Fitting a minibinder to a rifampin ADP-ribosyltransferase

How do you grip a surface that is greasy and charged at once? This site on NAD(+)--rifampin ADP-ribosyltransferase from Bradyrhizobium mixes hydrophobic side chains with arginines and lysines, whose charges are costly to bury without a partner. Our binder is a helical protein of 90 residues.

Target: MTDEQDPRRKRYYHGGDGGLKVGDYILPPNDTGKDNMVGLNPLHRKDRVYVTKDIAGAMFFASGSLTPTVYEVAPEGLIEDDPDHKIKGVSFACPKARIIGFYNIPDVVIQRNRLMLAAASARRSR

Starting binder: NNEDDRVRATQLQNKLMGLRDEHMDVKLEALLNEDVSDKKVEKVEKKIYKQVAKIAKAIDKIEDGEDDLDFEKLEEDNEDIEDEIEKLKN

Predicted starting complex, target first:
Amino acid sequence: MTDEQDPRRKRYYHGGDGGLKVGDYILPPNDTGKDNMVGLNPLHRKDRVYVTKDIAGAMFFASGSLTPTVYEVAPEGLIEDDPDHKIKGVSFACPKARIIGFYNIPDVVIQRNRLMLAAASARRSR
Amino acid sequence: NNEDDRVRATQLQNKLMGLRDEHMDVKLEALLNEDVSDKKVEKVEKKIYKQVAKIAKAIDKIEDGEDDLDFEKLEEDNEDIEDEIEKLKN
């Protein structure tokens, strides 16, 4: 029983808009035509899906969406470190990612994250 | 034993993600209250990111069958982060 179930699976998360199901793919903005969730992160590439080991970070990125959702995903294709992240080994870019699970984000966390985005933006403007 | 290692690493990962969430609350307070030190908050955040990467790598090594993991160091680093967060709250 060399079972590849939960303890041996690498875990990646993607924060985005709800409405997708297990088995669906997270695709880059260039393939979907939707960019409102990715636009909250100053991402340079619209030909990539961003995934992270940091579920709180995924919740943060998701909080700008109309229906904030964290997906657990299996990345496909070449996985590379996110060039915009401070520390290597946390956030990654890939061509697409298959949804294998999802989590709802508590409302209080969504509101905290949206307030953080607003507060940070206000301080940078002034 | 490999199963014990997987359980132990997952427990450390879960604990760290809880600490990450606590730190996000501290970070919001620092943003709203400008007399809180942003540098100390940022320093702890970087420690959390490094620890996320370290635990993720440890889990990868367990999946690859390695058994030379330094769990005592990982546990100590989690405890240090927890202590740092508590200091920021005070």
């Amino acid at each position: 029983m060399t079972d590849e179930q939960d303890p041996r699976r690498k875990r990646y998360y993607h924060g985005g808009d709800g409405g997708l199901k297990v088995g669906d793919y997270i695709l880059p903005p260039n393939d979907t035509g939707k960019d409102n969730m990715v636009g909250l992160n100053p991402l340079h590439r619209k030909d990539r899906v961003y995934v992270t080991k940091d579920i709180a970070g995924a919740m943060f990125f998701a909080s700008g969406s109309l229906t904030p959702t964290v997906y657990e995903v299996a990345p496909e294709g070449l996985i590379e470190d996110d060039p915009d992240h401070k520390i290597k080994g946390v956030s990654f870019a890939c061509p697409k990612a298959r949804i294998i699970g999802f989590y709802n984000i508590p409302d209080v966390v969504i509101q905290r994250n949206r307030l953080m985005l607003a507060a940070a933006s206000a301080r940078r403007s002034r | 034993n490999n199963e014990d290692d997987r359980v132990r690493a997952t427990q450390l990962q879960n604990k760290l993600m809880g600490l990450r969430d606590e730190h996000m609350d501290v970070k919001l307070e620092a943003l709203l209250n400008e007399d809180v030190s942003d540098k100390k908050v940022e320093k702890v955040e970087k420690k959390i990111y490094k620890q996320v990467a370290k635990i993720a790598k440890a889990i990868d090594k367990i999946e690859d069958g390695e058994d030379d993991l330094d769990f005592e160091k990982l546990e100590e680093d989690n405890e240090d982060i927890e202590d740092e967060i508590e200091k920021l709250k005070n």

All structures and outcomes here come from computation, not experiment. Mutations are always in the binder, and each variant is built on and compared with the best design so far, the incumbent.

Does Ile59→Trp hurt or help binding? Prediction: it helps. On the binder's second helix, isoleucine makes no steady contact, while tryptophan packs against target Arg11. A broad ring plausibly suits arginine's flat, charged end. Binder Val52 loses touch with target Val90, but this variant becomes the incumbent.

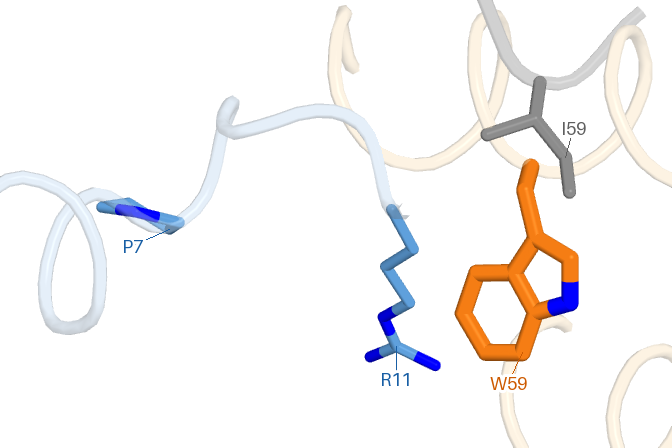
Ile59→Trp beside target Pro7 and Arg11, with the old side chain gray, the new one orange and target residues blue. In every panel, a dashed line is a polar contact in that particular model; the text counts only contacts that most of the models share.

Is Asp21→Gln + Val52→Ile a stronger binder? Prediction: yes, stronger. On the first helix, Gln21 trades a salt bridge to target Arg112 for a hydrogen bond, keeps the backbone hydrogen bond and reaches target Ala56. On the second, Ile52 meets target Lys53 and Asp54 as valine did, and binder Glu45 gains a salt bridge to target Lys86. The mutations share the credit, and both carry forward.

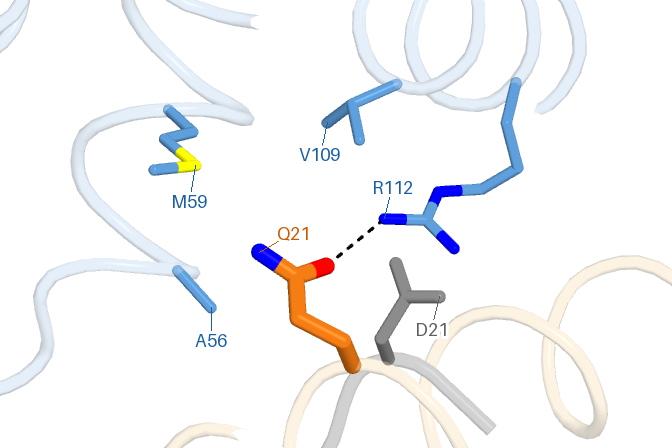
Asp21→Gln with target Ala56, Met59, Val109 and Arg112.

Is Gln13→Glu worth pursuing? Prediction: not for binding, which is about unchanged. This first-helix position goes from no steady contact to a salt bridge with target Arg11. The pairing may only repay the cost of shedding water, and the incumbent stays.

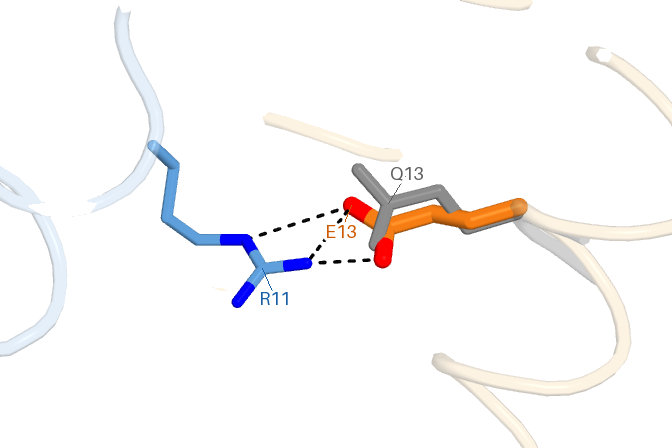
Gln13→Glu near target Arg11.

Is the interaction likely to be reinforced by Leu28→Ile? Prediction: no, likely badly undermined. From the first helix, leucine lies against target Arg112, Leu115 and Met116; isoleucine keeps only Met116. Binder Met24 also loses target Arg112, and binder Leu31 loses target Met116. Branching next to the backbone may disturb how this stretch of helix sits.

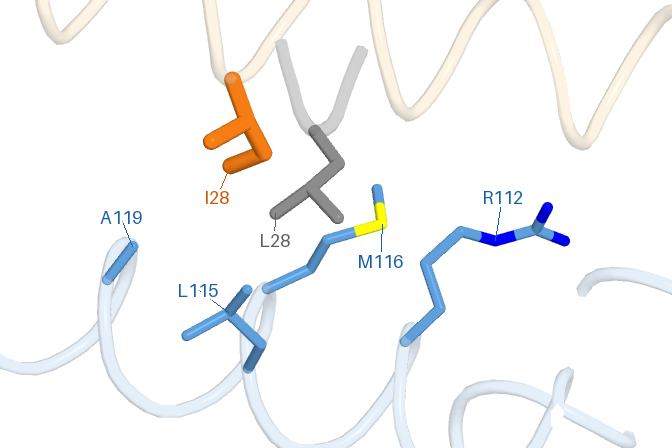
Leu28→Ile with target Arg112, Leu115, Met116 and Ala119.

Does Asp38→Trp + Ile52→Tyr + Trp59→Glu hurt or help? Prediction: it hurts. On the second helix, Trp38 forfeits a salt bridge to target Arg123, while Tyr52 still meets target Lys53 and Asp54. Glu59 has no steady contact, but by now neither does the incumbent's Trp59. The lost charge pair is a plausible, unisolated cause.

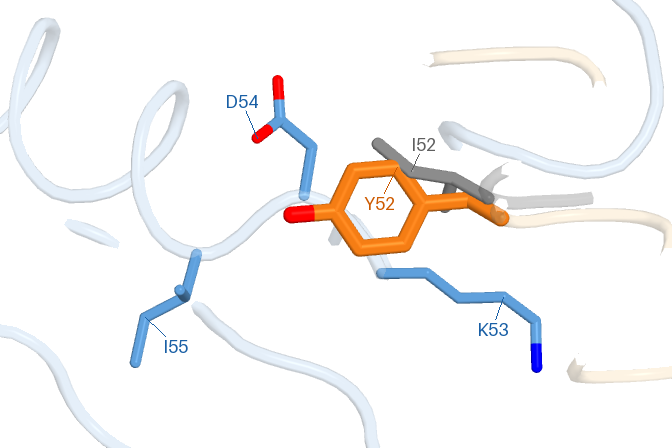
Ile52→Tyr beside target Lys53, Asp54 and Ile55.

Is Gln21→Lys + Trp59→Ile a stronger binder? Prediction: no, weaker. Lys21 only grazes target Arg112, giving up glutamine's hydrogen bonds and its contact with target Ala56. A positive charge probably makes a poor neighbor for arginine. Position 59 has no steady contact either way, though reversing an earlier gain could contribute.

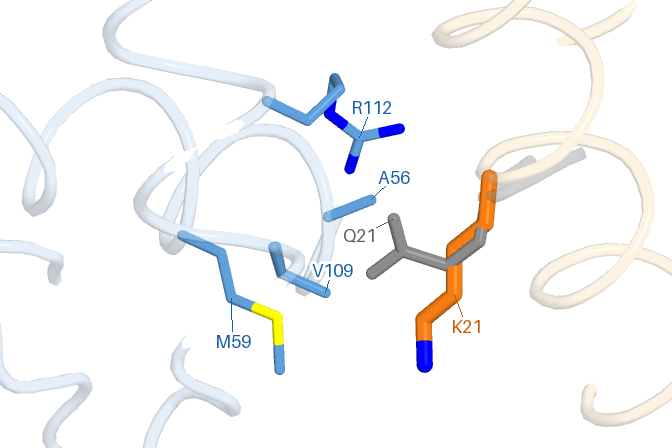
Gln21→Lys with target Ala56, Met59, Val109 and Arg112.

Is Leu28→Ile + Asp38→Glu + Ala53→Pro worth pursuing? Prediction: no, it binds far worse. Ile28 keeps leucine's partners this time, and Glu38 still pairs with target Arg123. Pro53 shifts from target Gly89 to Val90 and may distort the second helix. Binder Gln21 drops a hydrogen bond, and Met24 and Leu31 lose the same contacts as with Ile28 alone, again suggesting disturbed packing.

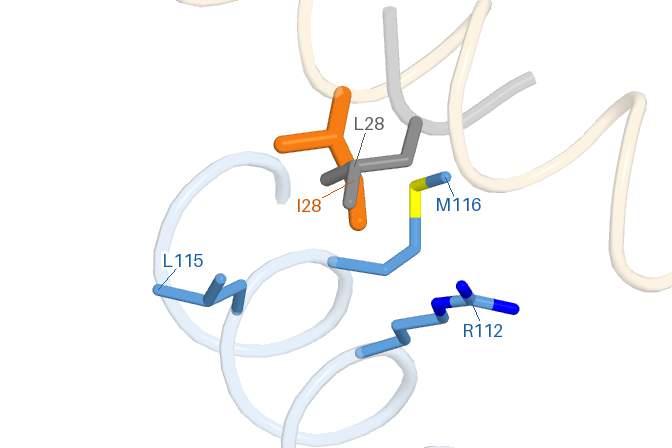
Leu28→Ile against target Arg112, Leu115 and Met116.

Is the interaction likely to be reinforced by Arg6→Tyr + Gln21→Trp? Prediction: no, likely undermined. Tyr6, early in the first helix, removes a like-charge encounter with target Arg9 but finds no steady partner. Trp21 packs against target Ala56, Met59 and Val109 while abandoning the hydrogen bonds to Arg112. Extra hydrophobic contact seems a poor substitute for them.

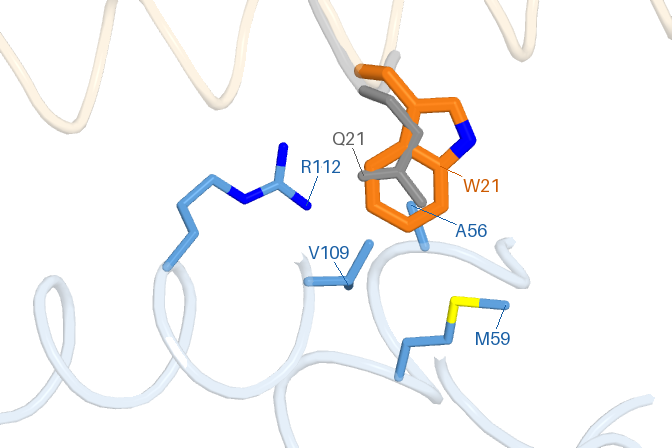
Gln21→Trp among target Ala56, Met59, Val109 and Arg112.

Does Met24→Val hurt or help? Prediction: it hurts greatly. Methionine extends from the first helix to target Phe60, Arg112 and Met116, whereas valine merely brushes target Asn113 and Met116. Binder Leu28 also loses target Arg112. The short, branched side chain probably leaves a gap that flexible methionine fills.

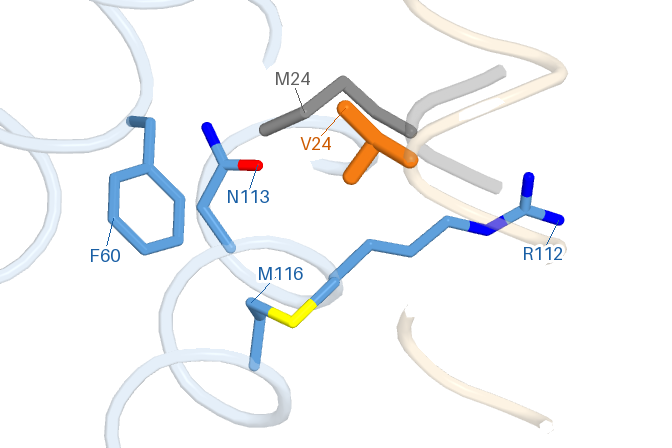
Met24→Val with target Phe60, Arg112, Asn113 and Met116.

Is Arg6→Tyr + Arg20→His + Glu34→Asp a stronger binder? Prediction: no, it binds about as well. Tyr6 skims target Pro7 and Arg8. On the first helix, His20 replaces a salt bridge to target Asp54 with a hydrogen bond and stays against target Ala56. In the binder's loop, Asp34 keeps a salt bridge to target Arg123 but loses one to Arg126. These exchanges appear tolerated, and the incumbent stays.

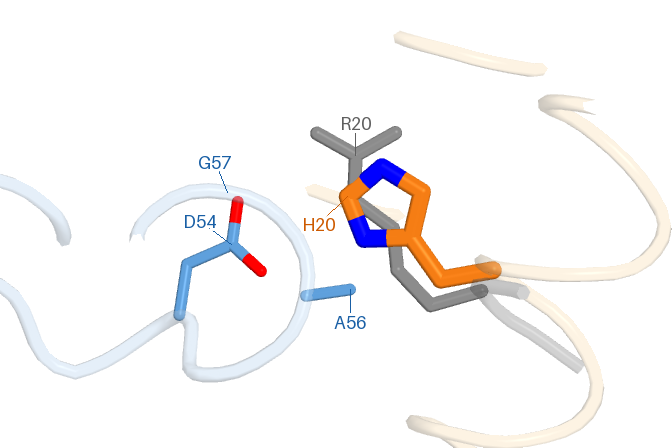
Arg20→His near target Asp54, Ala56 and Gly57.

Is Met17→Gln + Ala56→Phe + Glu75→Tyr worth pursuing? Prediction: no, it binds far worse, with no reliable bound arrangement. In the incumbent, Met17 on the first helix rests on target Ile55, Ala56 on the second meets target Lys53, and Glu75 on the third has no steady contact. Lost hydrophobic packing or crowding by phenylalanine could be responsible, but there are no dependable new contacts to tell us.

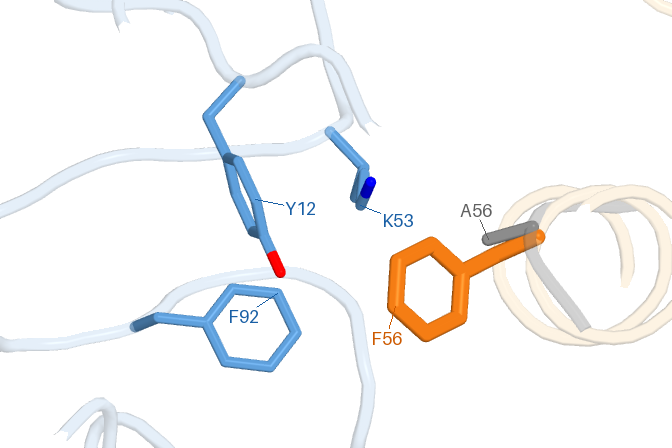
Ala56→Phe, laid onto the earlier design's pose, with target Tyr12, Lys53 and Phe92.

Is the interaction likely to be reinforced by Arg20→His + Glu63→Tyr? Prediction: no, likely left about as is. His20 again hydrogen-bonds to target Asp54. On the second helix, Glu63 hardly reaches target Arg9, while tyrosine lies against both Arg9 and Lys10. Binder Ile52 gains target Val90 and binder Leu31 loses target Met116, so gains and losses may cancel.

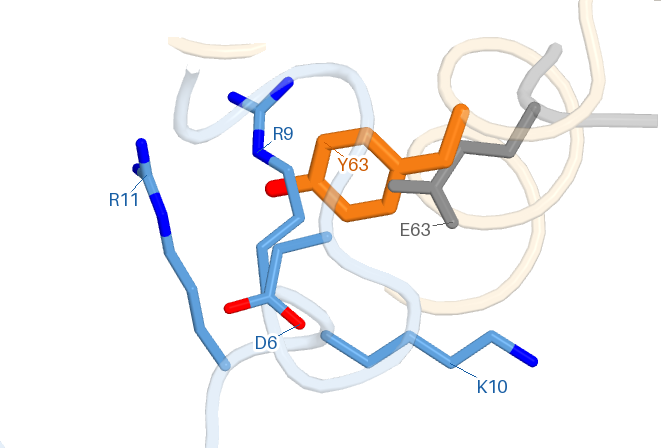
Glu63→Tyr beside target Asp6, Arg9, Lys10 and Arg11.

Does Tyr49→Leu hurt or help? Prediction: neither. From the second helix, leucine keeps tyrosine's contacts with the target loop at His85, Ile87 and Val90, and adds target Asp54 and Lys86. Hydrophobic bulk seems sufficient here without a ring, but the incumbent keeps its tyrosine.

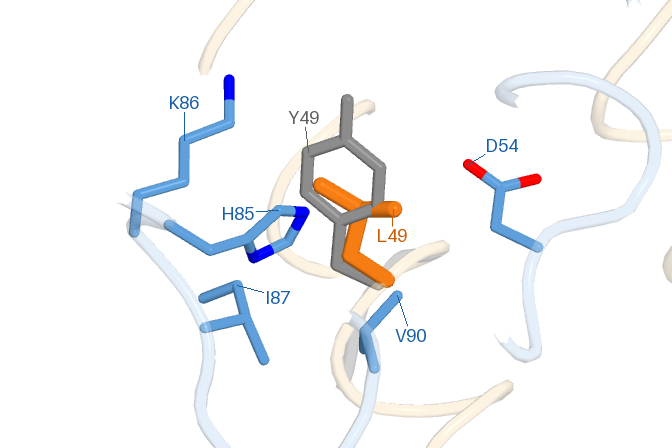
Tyr49→Leu with target Asp54, His85, Lys86, Ile87 and Val90.

Is Met24→Leu + Tyr49→Lys + Gln51→Ala a stronger binder? Prediction: no, much weaker, and no trustworthy complex emerges. The mutations reshape the side chain against target Phe60 and Met116, put a charge where tyrosine meets target Ile87 and Val90, and trim a second-helix residue with no steady contact. The first two are likelier causes, though neither is isolated.

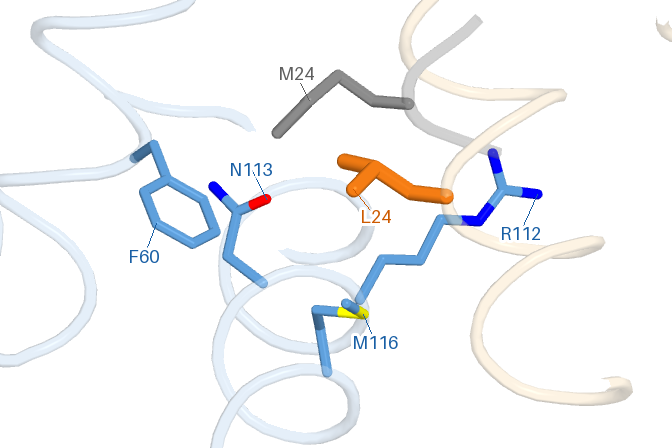
Met24→Leu with target Phe60, Arg112, Asn113 and Met116.

Is Met17→Val + Asp38→Glu + Trp59→Tyr worth pursuing? Prediction: yes, it binds better. Val17 keeps the packing on target Ile55, and Glu38 keeps the salt bridge to target Arg123. Tyr59 settles against target Arg11, which tryptophan no longer held steadily. That regained contact may explain the improvement, but the mutations are tested together, and all three enter the incumbent.

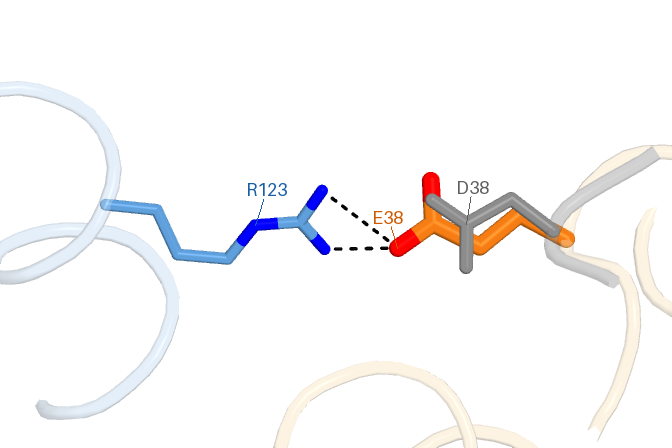
Asp38→Glu beside target Arg123.

Is the interaction likely to be reinforced by Gln21→Ser + Tyr49→Glu? Prediction: no, likely severely undermined. Short Ser21 loses the hydrogen bonds to target Arg112. Glu49 hydrogen-bonds to target His85 and still touches Ile87, but loses Val90 and brings its negative charge close to target Asp54. Binder Tyr59 also slips off target Arg11. Either mutation could be costly.

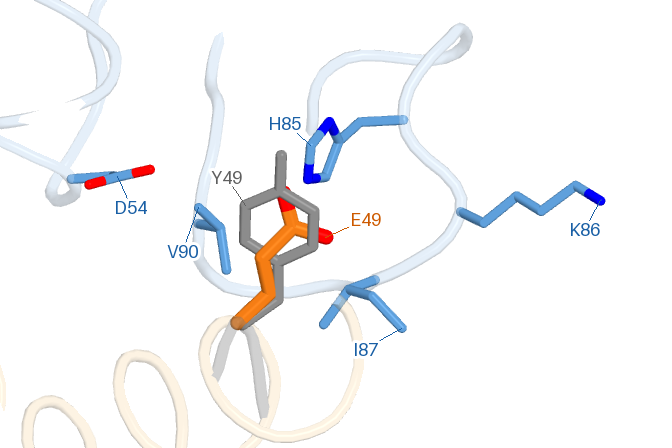
Tyr49→Glu with target Asp54, His85, Lys86, Ile87 and Val90.

The best design carries Met17→Val + Asp21→Gln + Asp38→Glu + Val52→Ile + Ile59→Tyr. It has a confidently modelled interface and is predicted to bind far better than the start.

Final binder: NNEDDRVRATQLQNKLVGLRQEHMDVKLEALLNEDVSEKKVEKVEKKIYKQIAKIAKAYDKIEDGEDDLDFEKLEEDNEDIEDEIEKLKN

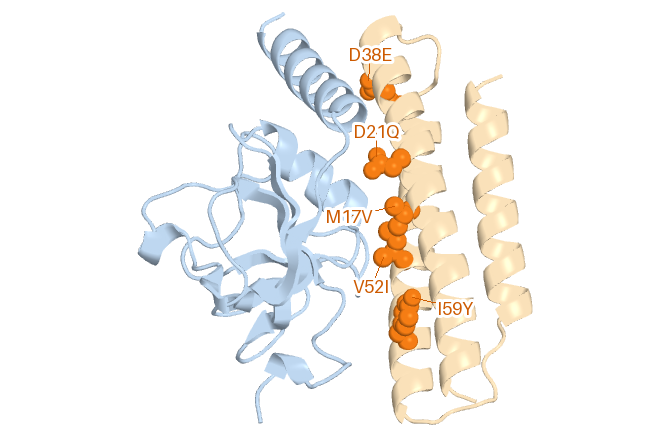
The whole final complex, with the target pale blue, the binder pale orange and side chains that differ from the start as orange spheres.

So what does this target want? The predictions most clearly favor binder Met24 and Leu28, packed into the patch formed by target Phe60, Arg112, Leu115 and Met116. Beside them, they favor Gln21 hydrogen-bonding to target Arg112. Binder position 49 suits tyrosine or leucine against the target loop around Ile87. With less certainty, they favor a hydrophobic residue at binder position 17, a hydrogen-bond donor at 20 for target Asp54, an acid at 38 for target Arg123, and an aromatic ring at 59 for target Arg11.

The predictions argue against valine at binder position 24 and isoleucine at 28. On evidence from combined mutations only, they also disfavor lysine, tryptophan or serine at 21, charge at 49, proline at 53 and bulk at 56. Adding a salt bridge or extra contacts does not by itself improve predicted binding, so preserve the close hydrophobic fit first.